Side-chain substitutions in a minibinder against ribosomal protein uL30

The target was the archaeal large ribosomal subunit protein uL30.

Target sequence: MESPSKNPILAVRLRGTASDNPDVQRTMESLKLERTFQARLLDNTPSNLGMLRSAKVLVAWGEVSPDLLGRVLEKRGERDGADGLDDGFLRLLGKSSFDDLAKAVVAGETSLHELLRAGLKVPFRFHPPRGGFKRSLRRAATDGGELGYRGADINSLAKRMI

Starting binder sequence: MITLEEIFKAYKLGKISKEEFADLVGKYFAKKGFDQPENYNSFYKVAKEIGFTDEDEIGDLAEKSYEKYEKYKKEQQ

Modelled complex:
Amino acid sequence: MESPSKNPILAVRLRGTASDNPDVQRTMESLKLERTFQARLLDNTPSNLGMLRSAKVLVAWGEVSPDLLGRVLEKRGERDGADGLDDGFLRLLGKSSFDDLAKAVVAGETSLHELLRAGLKVPFRFHPPRGGFKRSLRRAATDGGELGYRGADINSLAKRMI
Amino acid sequence: MITLEEIFKAYKLGKISKEEFADLVGKYFAKKGFDQPENYNSFYKVAKEIGFTDEDEIGDLAEKSYEKYEKYKKEQQ
């Protein structure tokens, strides 16, 4: 029996042309994080976490909060043929607001697959963090850097990037 | 060749618009890679050295410059 975490993962690419490793490049293509400062919402599964660990020299990730996810969808969400998400997107998913949608996604009541079928484009395009990077981009967060698994701290970084 | 310091100074003096600032910074970093950590943080370092203190203004300039950088980086391929 799997003990699933229902908290989806937000993964953000923080470094650009640093890797010549073809295995890392292939992983980034699979994650659809082919440009710096792109971001992905991912199911919290061993397979996705394994890919993120393989790519940790370029990415930071952690469990997204409902508050941040709502802001990401509202500010950075895109749909096929449009630059933003609208009331039609919310209506297709049975929600009245991005806050309600984000809560449902984090609770596991609305799947990431449903978002994609409603037309959500991946990846998200973030911008570089306001204020710049405060820690090393050559070290993991556990070693005083920005990279790798950050748990809930991913939300404070991403808030400066939307 | 115009330097990042000269671009910030021209903007602070009102000689160029925000759009012109972003174009110049975007071109400046197209050769250096704005997404490299050292180059991105140097933007903020120079802003502070020139005397910008409004973090929201610096952030807005950085965002617009990044958009231009991505455009010009693509055109160099």
């Amino acid at each position: 029996m799997e003990s699933p975490s229902k908290n989806p993962i937000l993964a953000v690419r923080l470094r650009g042309t640093a890797s010549d490793n073809p295995d890392v490049q292939r992983t980034m293509e699979s994650l659809k994080l082919e440009r710096t400062f792109q971001a992905r919402l991912l199911d919290n599964t061993p397979s996705n976490l394994g890919m993120l660990r393989s790519a940790k020299v370029l990415v930071a990730w952690g469990e997204v909060s409902p508050d941040l996810l709502g802001r990401v969808l509202e500010k950075r969400g895109e749909r096929d043929g449009a630059d933003g998400l609208d009331d039609g997107f919310l209506r297709l998913l049975g929600k009245s607001s991005f806050d309600d949608l984000a809560k449902a996604v984090v609770a596991g009541e609305t799947s990431l697959h449903e978002l994609l079928r409603a037309g959500l484009k991946v990846p998200f395009r973030f911008h570089p963090p306001r204020g710049g990077f405060k820690r090393s981009l050559r070290r993991a967060a556990t070693d005083g850097g920005e990279l790798g698994y950050r748990g809930a701290d991913i939300n404070s970084l991403a808030k400066r990037m939307i | 060749m115009i330097t990042l310091e000269e671009i910030f100074k021209a903007y602070k003096l009102g000689k160029i618009s925000k759009e012109e600032f972003a174009d110049l910074v975007g071109k400046y970093f197209a050769k250096k890679g704005f997404d490299q950590p050292e180059n991105y943080n140097s933007f903020y370092k120079v802003a502070k050295e020139i005397g910008f203190t409004d973090e929201d203004e610096i952030g807005d300039l950085a965002e617009k410059s990044y958009e231009k950088y991505e455009k010009y980086k693509k055109e160099q391929q």

Every structure and binding outcome here was predicted from a modelled interface, and none was measured.

Under the Gln36Leu/Glu55Asp/Glu63Met substitutions, interaction with the target was predicted to be strongly favoured over the starting binder. In the binder's fourth helix, Glu63 had formed a salt bridge with target Arg130, whereas Met63 lay against target Phe37 and Pro128, plausible partners for a flexible, nonpolar side chain. Asp55 rested on target Arg130 and hydrogen-bonded to the Gly131 backbone, both of which Glu55 had only grazed. Position 36, in the third helix, made no lasting contact before or after. The binder also shifted, and no single substitution could take the credit. This design became the parent, the sequence on which further changes were made.

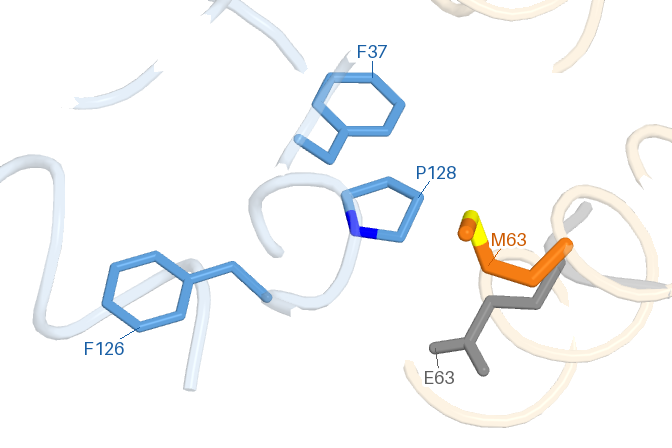
Glu63Met near target Phe37, Phe126 and Pro128, with the old binder laid onto the new pose, the old side chain gray, the new one orange and target residues blue. Throughout, dashed lines are the polar contacts of just the one model drawn; some don't hold up in repeat predictions, and the text doesn't count them.

Calculations indicated that Leu36Glu/Tyr66Phe/Glu67Asp strongly disfavoured complex formation relative to the parent. Glu36 gained a salt bridge with target Arg138. In the fourth helix, where Tyr66 and Glu67 had made only glancing contact, Phe66 settled on target Thr36 and Phe37, and Asp67 paired with target Arg35 and Arg125. However, the binder moved, and its Pro37 left target Thr36 and Phe37. That rearrangement may have outweighed the gains, and the parent was kept.

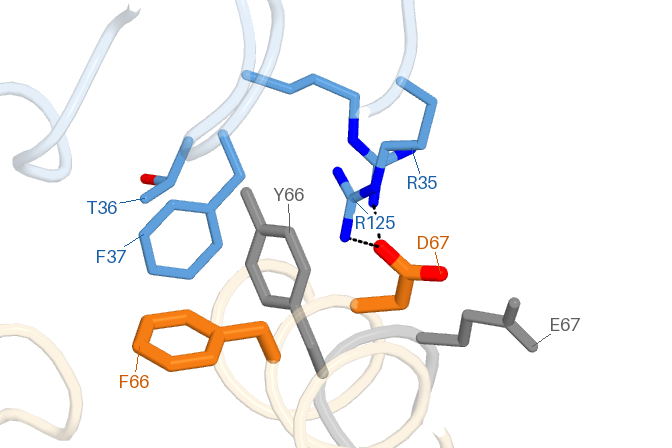
Tyr66Phe/Glu67Asp with target Arg35, Thr36, Phe37 and Arg125.

The short version for Leu36Glu/Glu67Asp/Glu70Gln was much worse predicted binding. In the parent, Leu36 had no stable partner, while Glu67 and Glu70 only brushed target Arg125 and Arg35, respectively. The variant could not be placed reliably on the target, and those faint contacts did not explain so large a loss.

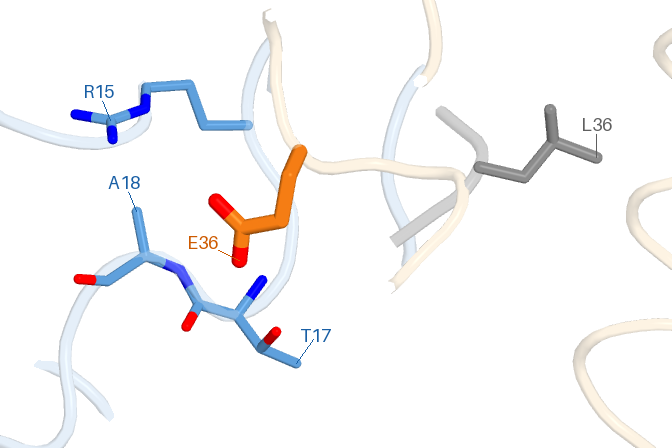
Leu36Glu, with the variant laid onto the parent's pose, near target Arg15, Thr17 and Ala18.

What Met63Phe/Tyr66Val did, basically, was sharply reduce predicted binding. The parent's Met63 had fitted against target Phe37 and Pro128, with Tyr66 at the edge of the interface. A rigid ring at 63 might fit that patch less well than methionine, but the modelled complex was too uncertain to show this, and Val66 could also have contributed.

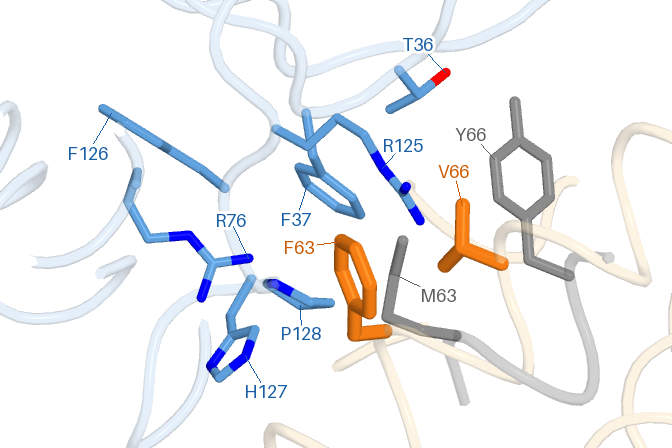
Met63Phe/Tyr66Val with target residues including Phe37, Arg125, His127 and Pro128.

With Asn41Asp/Tyr66Phe/Lys71Glu, interaction was predicted to be strongly disfavoured. Asn41, in the parent's third helix, had hydrogen-bonded to the backbone of target Phe133, while Lys71 had no regular partner. Aspartate resembles asparagine in shape but lacks its hydrogen-bond donor, which may have mattered here. No dependable structure emerged to test that idea.

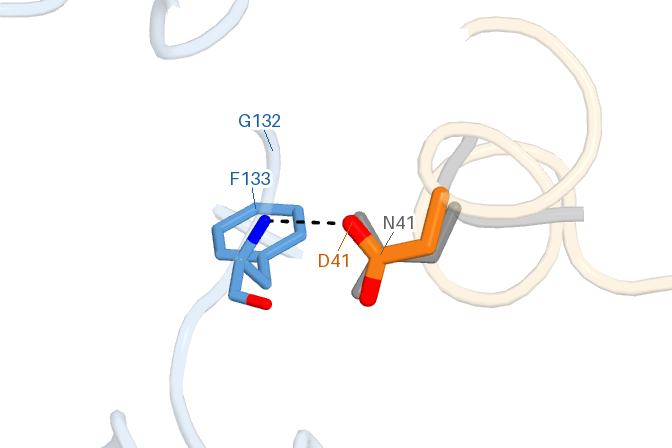
Asn41Asp beside target Gly132 and Phe133.

Calculations indicated that Tyr40Trp/Asn41Ile/Tyr44Pro greatly disfavoured complex formation. The original third-helix residues had lined a target loop, with Tyr40 on its Pro128, Asn41 on its Phe133 and Tyr44 on its Gly131. The variant's placement was unresolved, but isoleucine cannot form side-chain hydrogen bonds and proline tends to disrupt helices, so either could have undermined this surface.

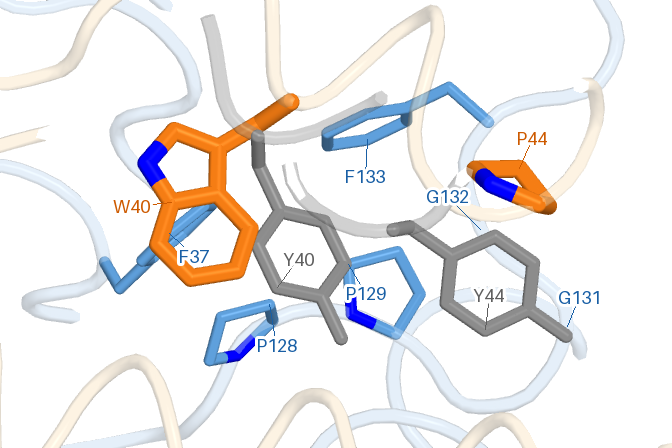
Tyr40Trp/Tyr44Pro with target Phe37, Pro128, Pro129 and Gly131 to Phe133.

For Glu38Gln/Asp60His, the prediction in short was worse binding. Binder Glu38 had formed a salt bridge with target Arg15, which neutral Gln38 merely skimmed. Binder Asp60 had hydrogen-bonded to target His127, which His60 hardly reached. Both substitutions removed a negative charge facing an arginine-rich site, a plausible reason for the decline.

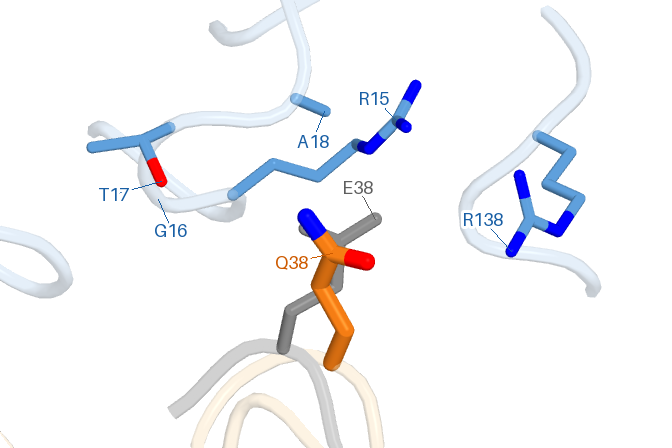
Glu38Gln with target Arg15, Gly16, Thr17, Ala18 and Arg138.

In essence, Asn41Gln/Lys73Val greatly reduced predicted binding. Gln41 still lay against target Phe133 and hydrogen-bonded to its backbone, as Asn41 had, and binder position 73 stayed out of steady contact. Binder Tyr40 and Tyr44 even gained packing on the target loop. The contacts did not explain this result.

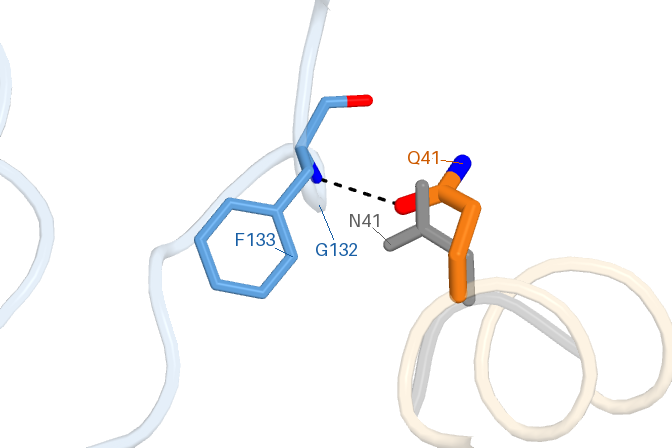
Asn41Gln beside target Gly132 and Phe133.

Under Gly59Asp/Tyr66Phe, the modelled interaction was strongly disfavoured. Binder Gly59 had sat lightly by target His127 and Pro128. Asp59 instead met target Arg130, and Phe66 reached target Phe37. The binder shifted, and its Asp55 lost both the packing on target Arg130 and the hydrogen bond to Gly131. Adding a side chain at 59 may have displaced it, although that substitution was not tested alone.

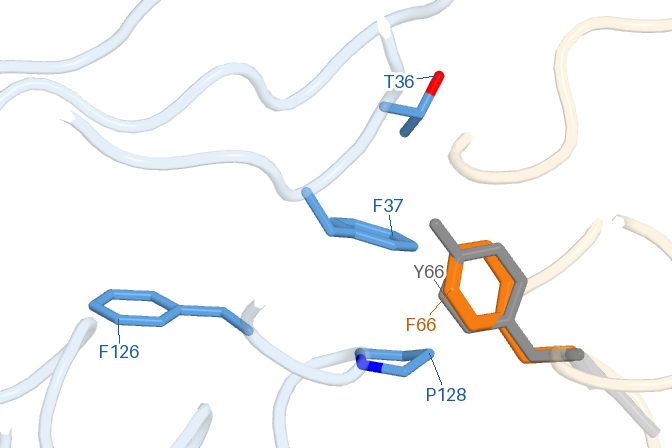
Tyr66Phe, with the old binder laid onto the new pose, near target Thr36, Phe37, Phe126 and Pro128.

According to the calculations, Tyr40Leu/Asp56Asn disfavoured complex formation. Leu40 touched more of the target loop than Tyr40 had, adding Pro129, Gly132 and Phe133 to Pro128. Asn56 kept hold of target Arg130, but through a hydrogen bond and packing in place of the salt bridge made by Asp56. The lost charge pairing may have cost more than the wider contact returned.

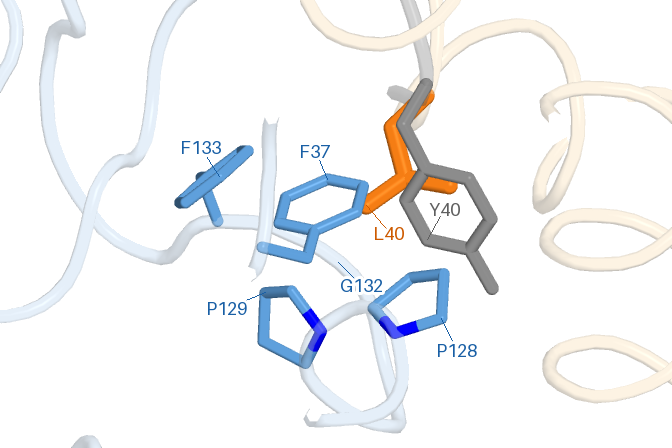
Tyr40Leu with target Phe37, Pro128, Pro129, Gly132 and Phe133.

The short version for Ser17Asp/Gly59Asn/Tyr66Glu was much weaker expected binding. The parent's Ser17 lay in a loop without a steady target partner, and Gly59 and Tyr66 made only marginal contact. The variant had no trustworthy placement, so crowding at 59, or a charge at 66 near target Phe37, remained only possible causes.

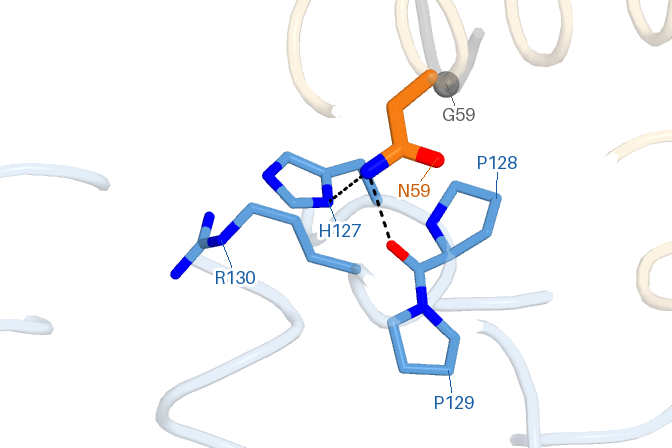
Gly59Asn with target His127, Pro128, Pro129 and Arg130.

What Tyr44Ala/Asp55Phe/Tyr66Ile did was reduce predicted binding. Ala44 no longer reached target Gly131, where the tyrosine had rested. Phe55 stayed against target Arg130 but could not reproduce the hydrogen bond from Asp55 to the Gly131 backbone. Ile66 gained packing on target Phe37, so the looser hold around Gly131 seemed the likelier cause.

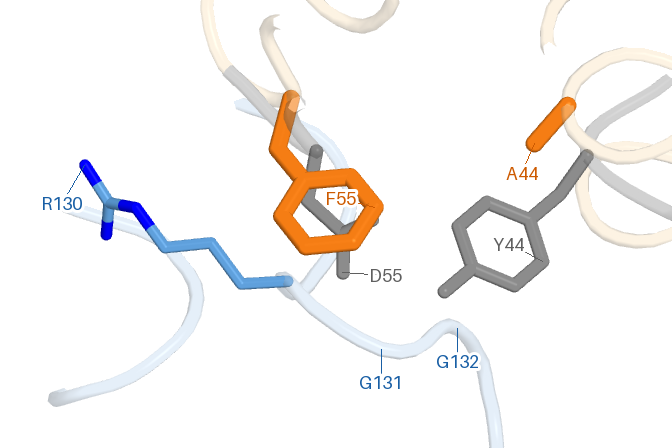
Tyr44Ala/Asp55Phe with target Arg130, Gly131 and Gly132.

With Glu38Asp/Tyr44Ser/Glu70Gln, interaction was computed to be strongly disfavoured. Asp38 retained the charge but lost the salt bridge to target Arg15, probably because it was shorter. Ser44 lost the contact with target Gly131, and binder Met63 came off target Phe37. A new hydrogen bond from Gln70 to target Arg35 apparently did not compensate.

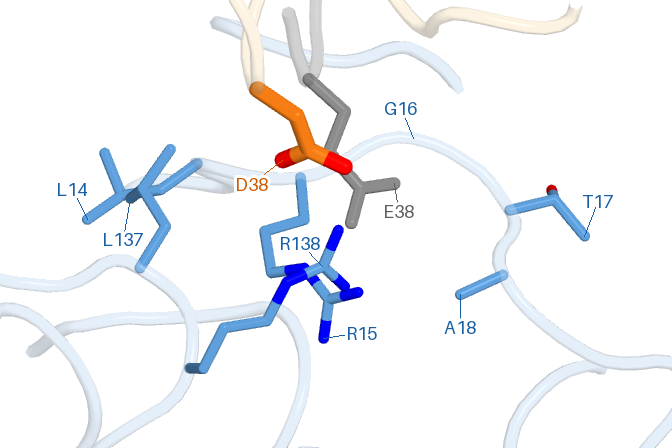
Glu38Asp with target residues including Leu14, Arg15, Leu137 and Arg138.

Calculations indicated that Pro37Gln/Met63Glu strongly disfavoured complex formation. In the parent, Pro37 and Met63 both leaned on target Phe37, from different helices. The variant gave no reliable arrangement, but putting polar residues at both positions, including the original glutamate at 63, plausibly deprived that ring of its nonpolar partners.

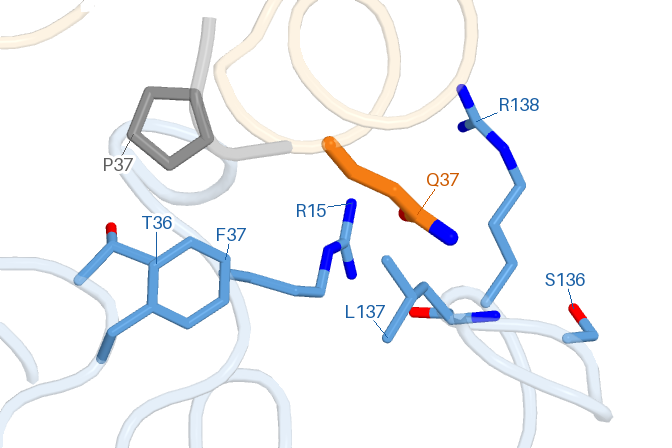
Pro37Gln, with the variant laid onto the parent's pose, near target residues including Thr36, Phe37 and Leu137.

For Pro37Gln/Tyr44Gln, the prediction in brief was much worse binding. Gln37 lay against target Phe133 and Leu137, away from the Thr36 and Phe37 that proline had covered. Gln44 kept the contact with target Gly131 and added a hydrogen bond to the Gly132 backbone. The binder shifted, however, breaking the hydrogen bonds from its Asp55 to target Gly131 and from its Asp60 to target His127, which may account for the loss.

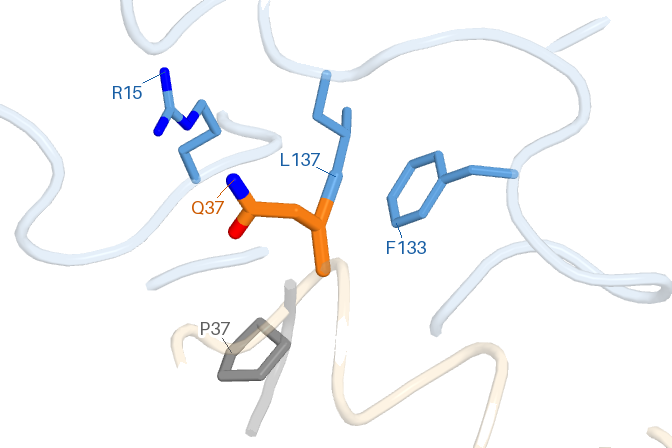
Pro37Gln, with the old binder laid onto the new pose, near target Arg15, Phe133 and Leu137.

What Tyr66Ile/Glu67Asp did, basically, was boost predicted binding. Tyr66 and Glu67 had scarcely engaged the target, whereas Ile66 sat against its Phe37 and Asp67 formed salt bridges with its Arg35 and Arg125. Binder Met63 extended onto target Arg125 and His127, although Glu38 lost some packing and Asp60 a backbone hydrogen bond. Matching a nonpolar residue to the ring and an acid to the arginines probably helped. Each substitution had appeared in poorer designs with other partners, so those results had been no verdict on either. This design became the parent.

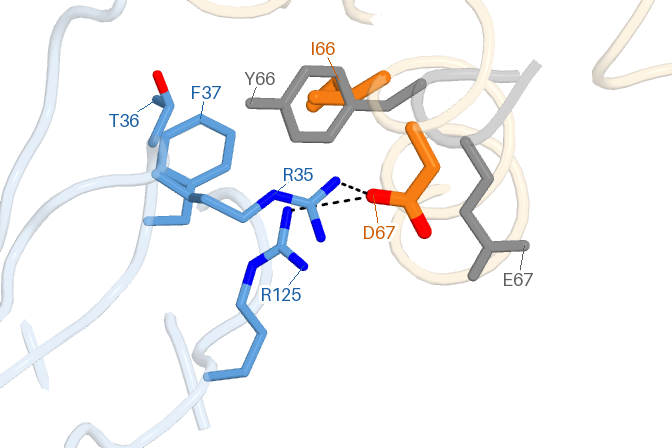
Tyr66Ile/Glu67Asp with target Arg35, Thr36, Phe37 and Arg125.

Under Asn39Pro/Glu70Gln, interaction was predicted to be strongly disfavoured relative to the new parent. There, Glu70 formed a salt bridge with target Arg35, while Gln70 only rested against it. Binder position 39 had no persistent contact either way, but proline could have distorted the third helix, and neighbouring Tyr40 and Asn41 both lost packing on target Gly132. Either substitution might have been responsible, and neither was kept.

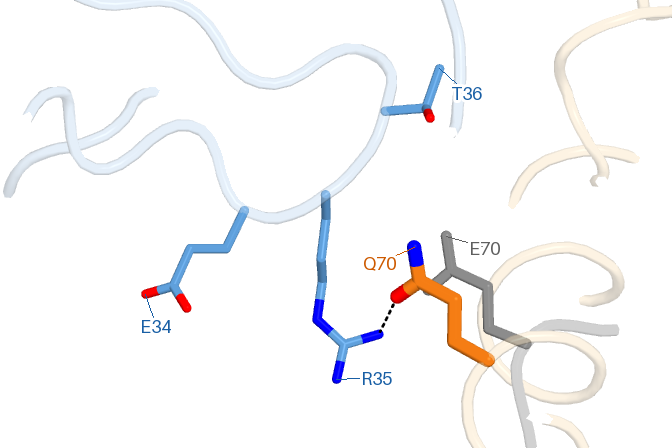
Glu70Gln with target Glu34, Arg35 and Thr36.

The best design overall carried Gln36Leu/Glu55Asp/Glu63Met/Tyr66Ile/Glu67Asp and was predicted to bind far better than the starting binder, with a confidently modelled interface.

Final binder sequence: MITLEEIFKAYKLGKISKEEFADLVGKYFAKKGFDLPENYNSFYKVAKEIGFTDDDEIGDLAMKSIDKYEKYKKEQQ

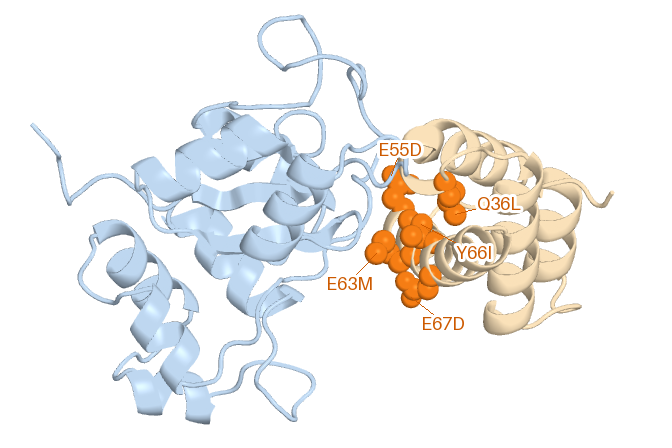
The whole final complex, with the target pale blue, the binder pale orange and side chains that differ from the start shown as orange spheres.

The predictions favoured a binder whose third and fourth helices covered target Phe37 and Pro128 with largely nonpolar side chains: Pro37, Tyr40, Met63 and Ile66. Along the target loop from Gly131 to Phe133, they favoured packing by binder Tyr44 and hydrogen bonds to the target backbone from the short polar side chains of Asn41 and Asp55. Around these, they favoured acids within reach of target arginines, with Glu38 for Arg15, Asp56 for Arg130, Asp67 for Arg35 and Arg125, and Glu70 for Arg35.

Because substitutions always came in groups, the warnings were tentative. The predictions went against designs that neutralized the binder's acids, shortened Glu38, replaced Asn41 or Tyr44, enlarged Gly59, put glutamate at 36, polar residues at 37 or 63, or phenylalanine at 63 or 66, or added proline to the third helix. New contacts alone were a poor guide, and they were best weighed against the packing, backbone hydrogen bonds and salt bridges given up to make them.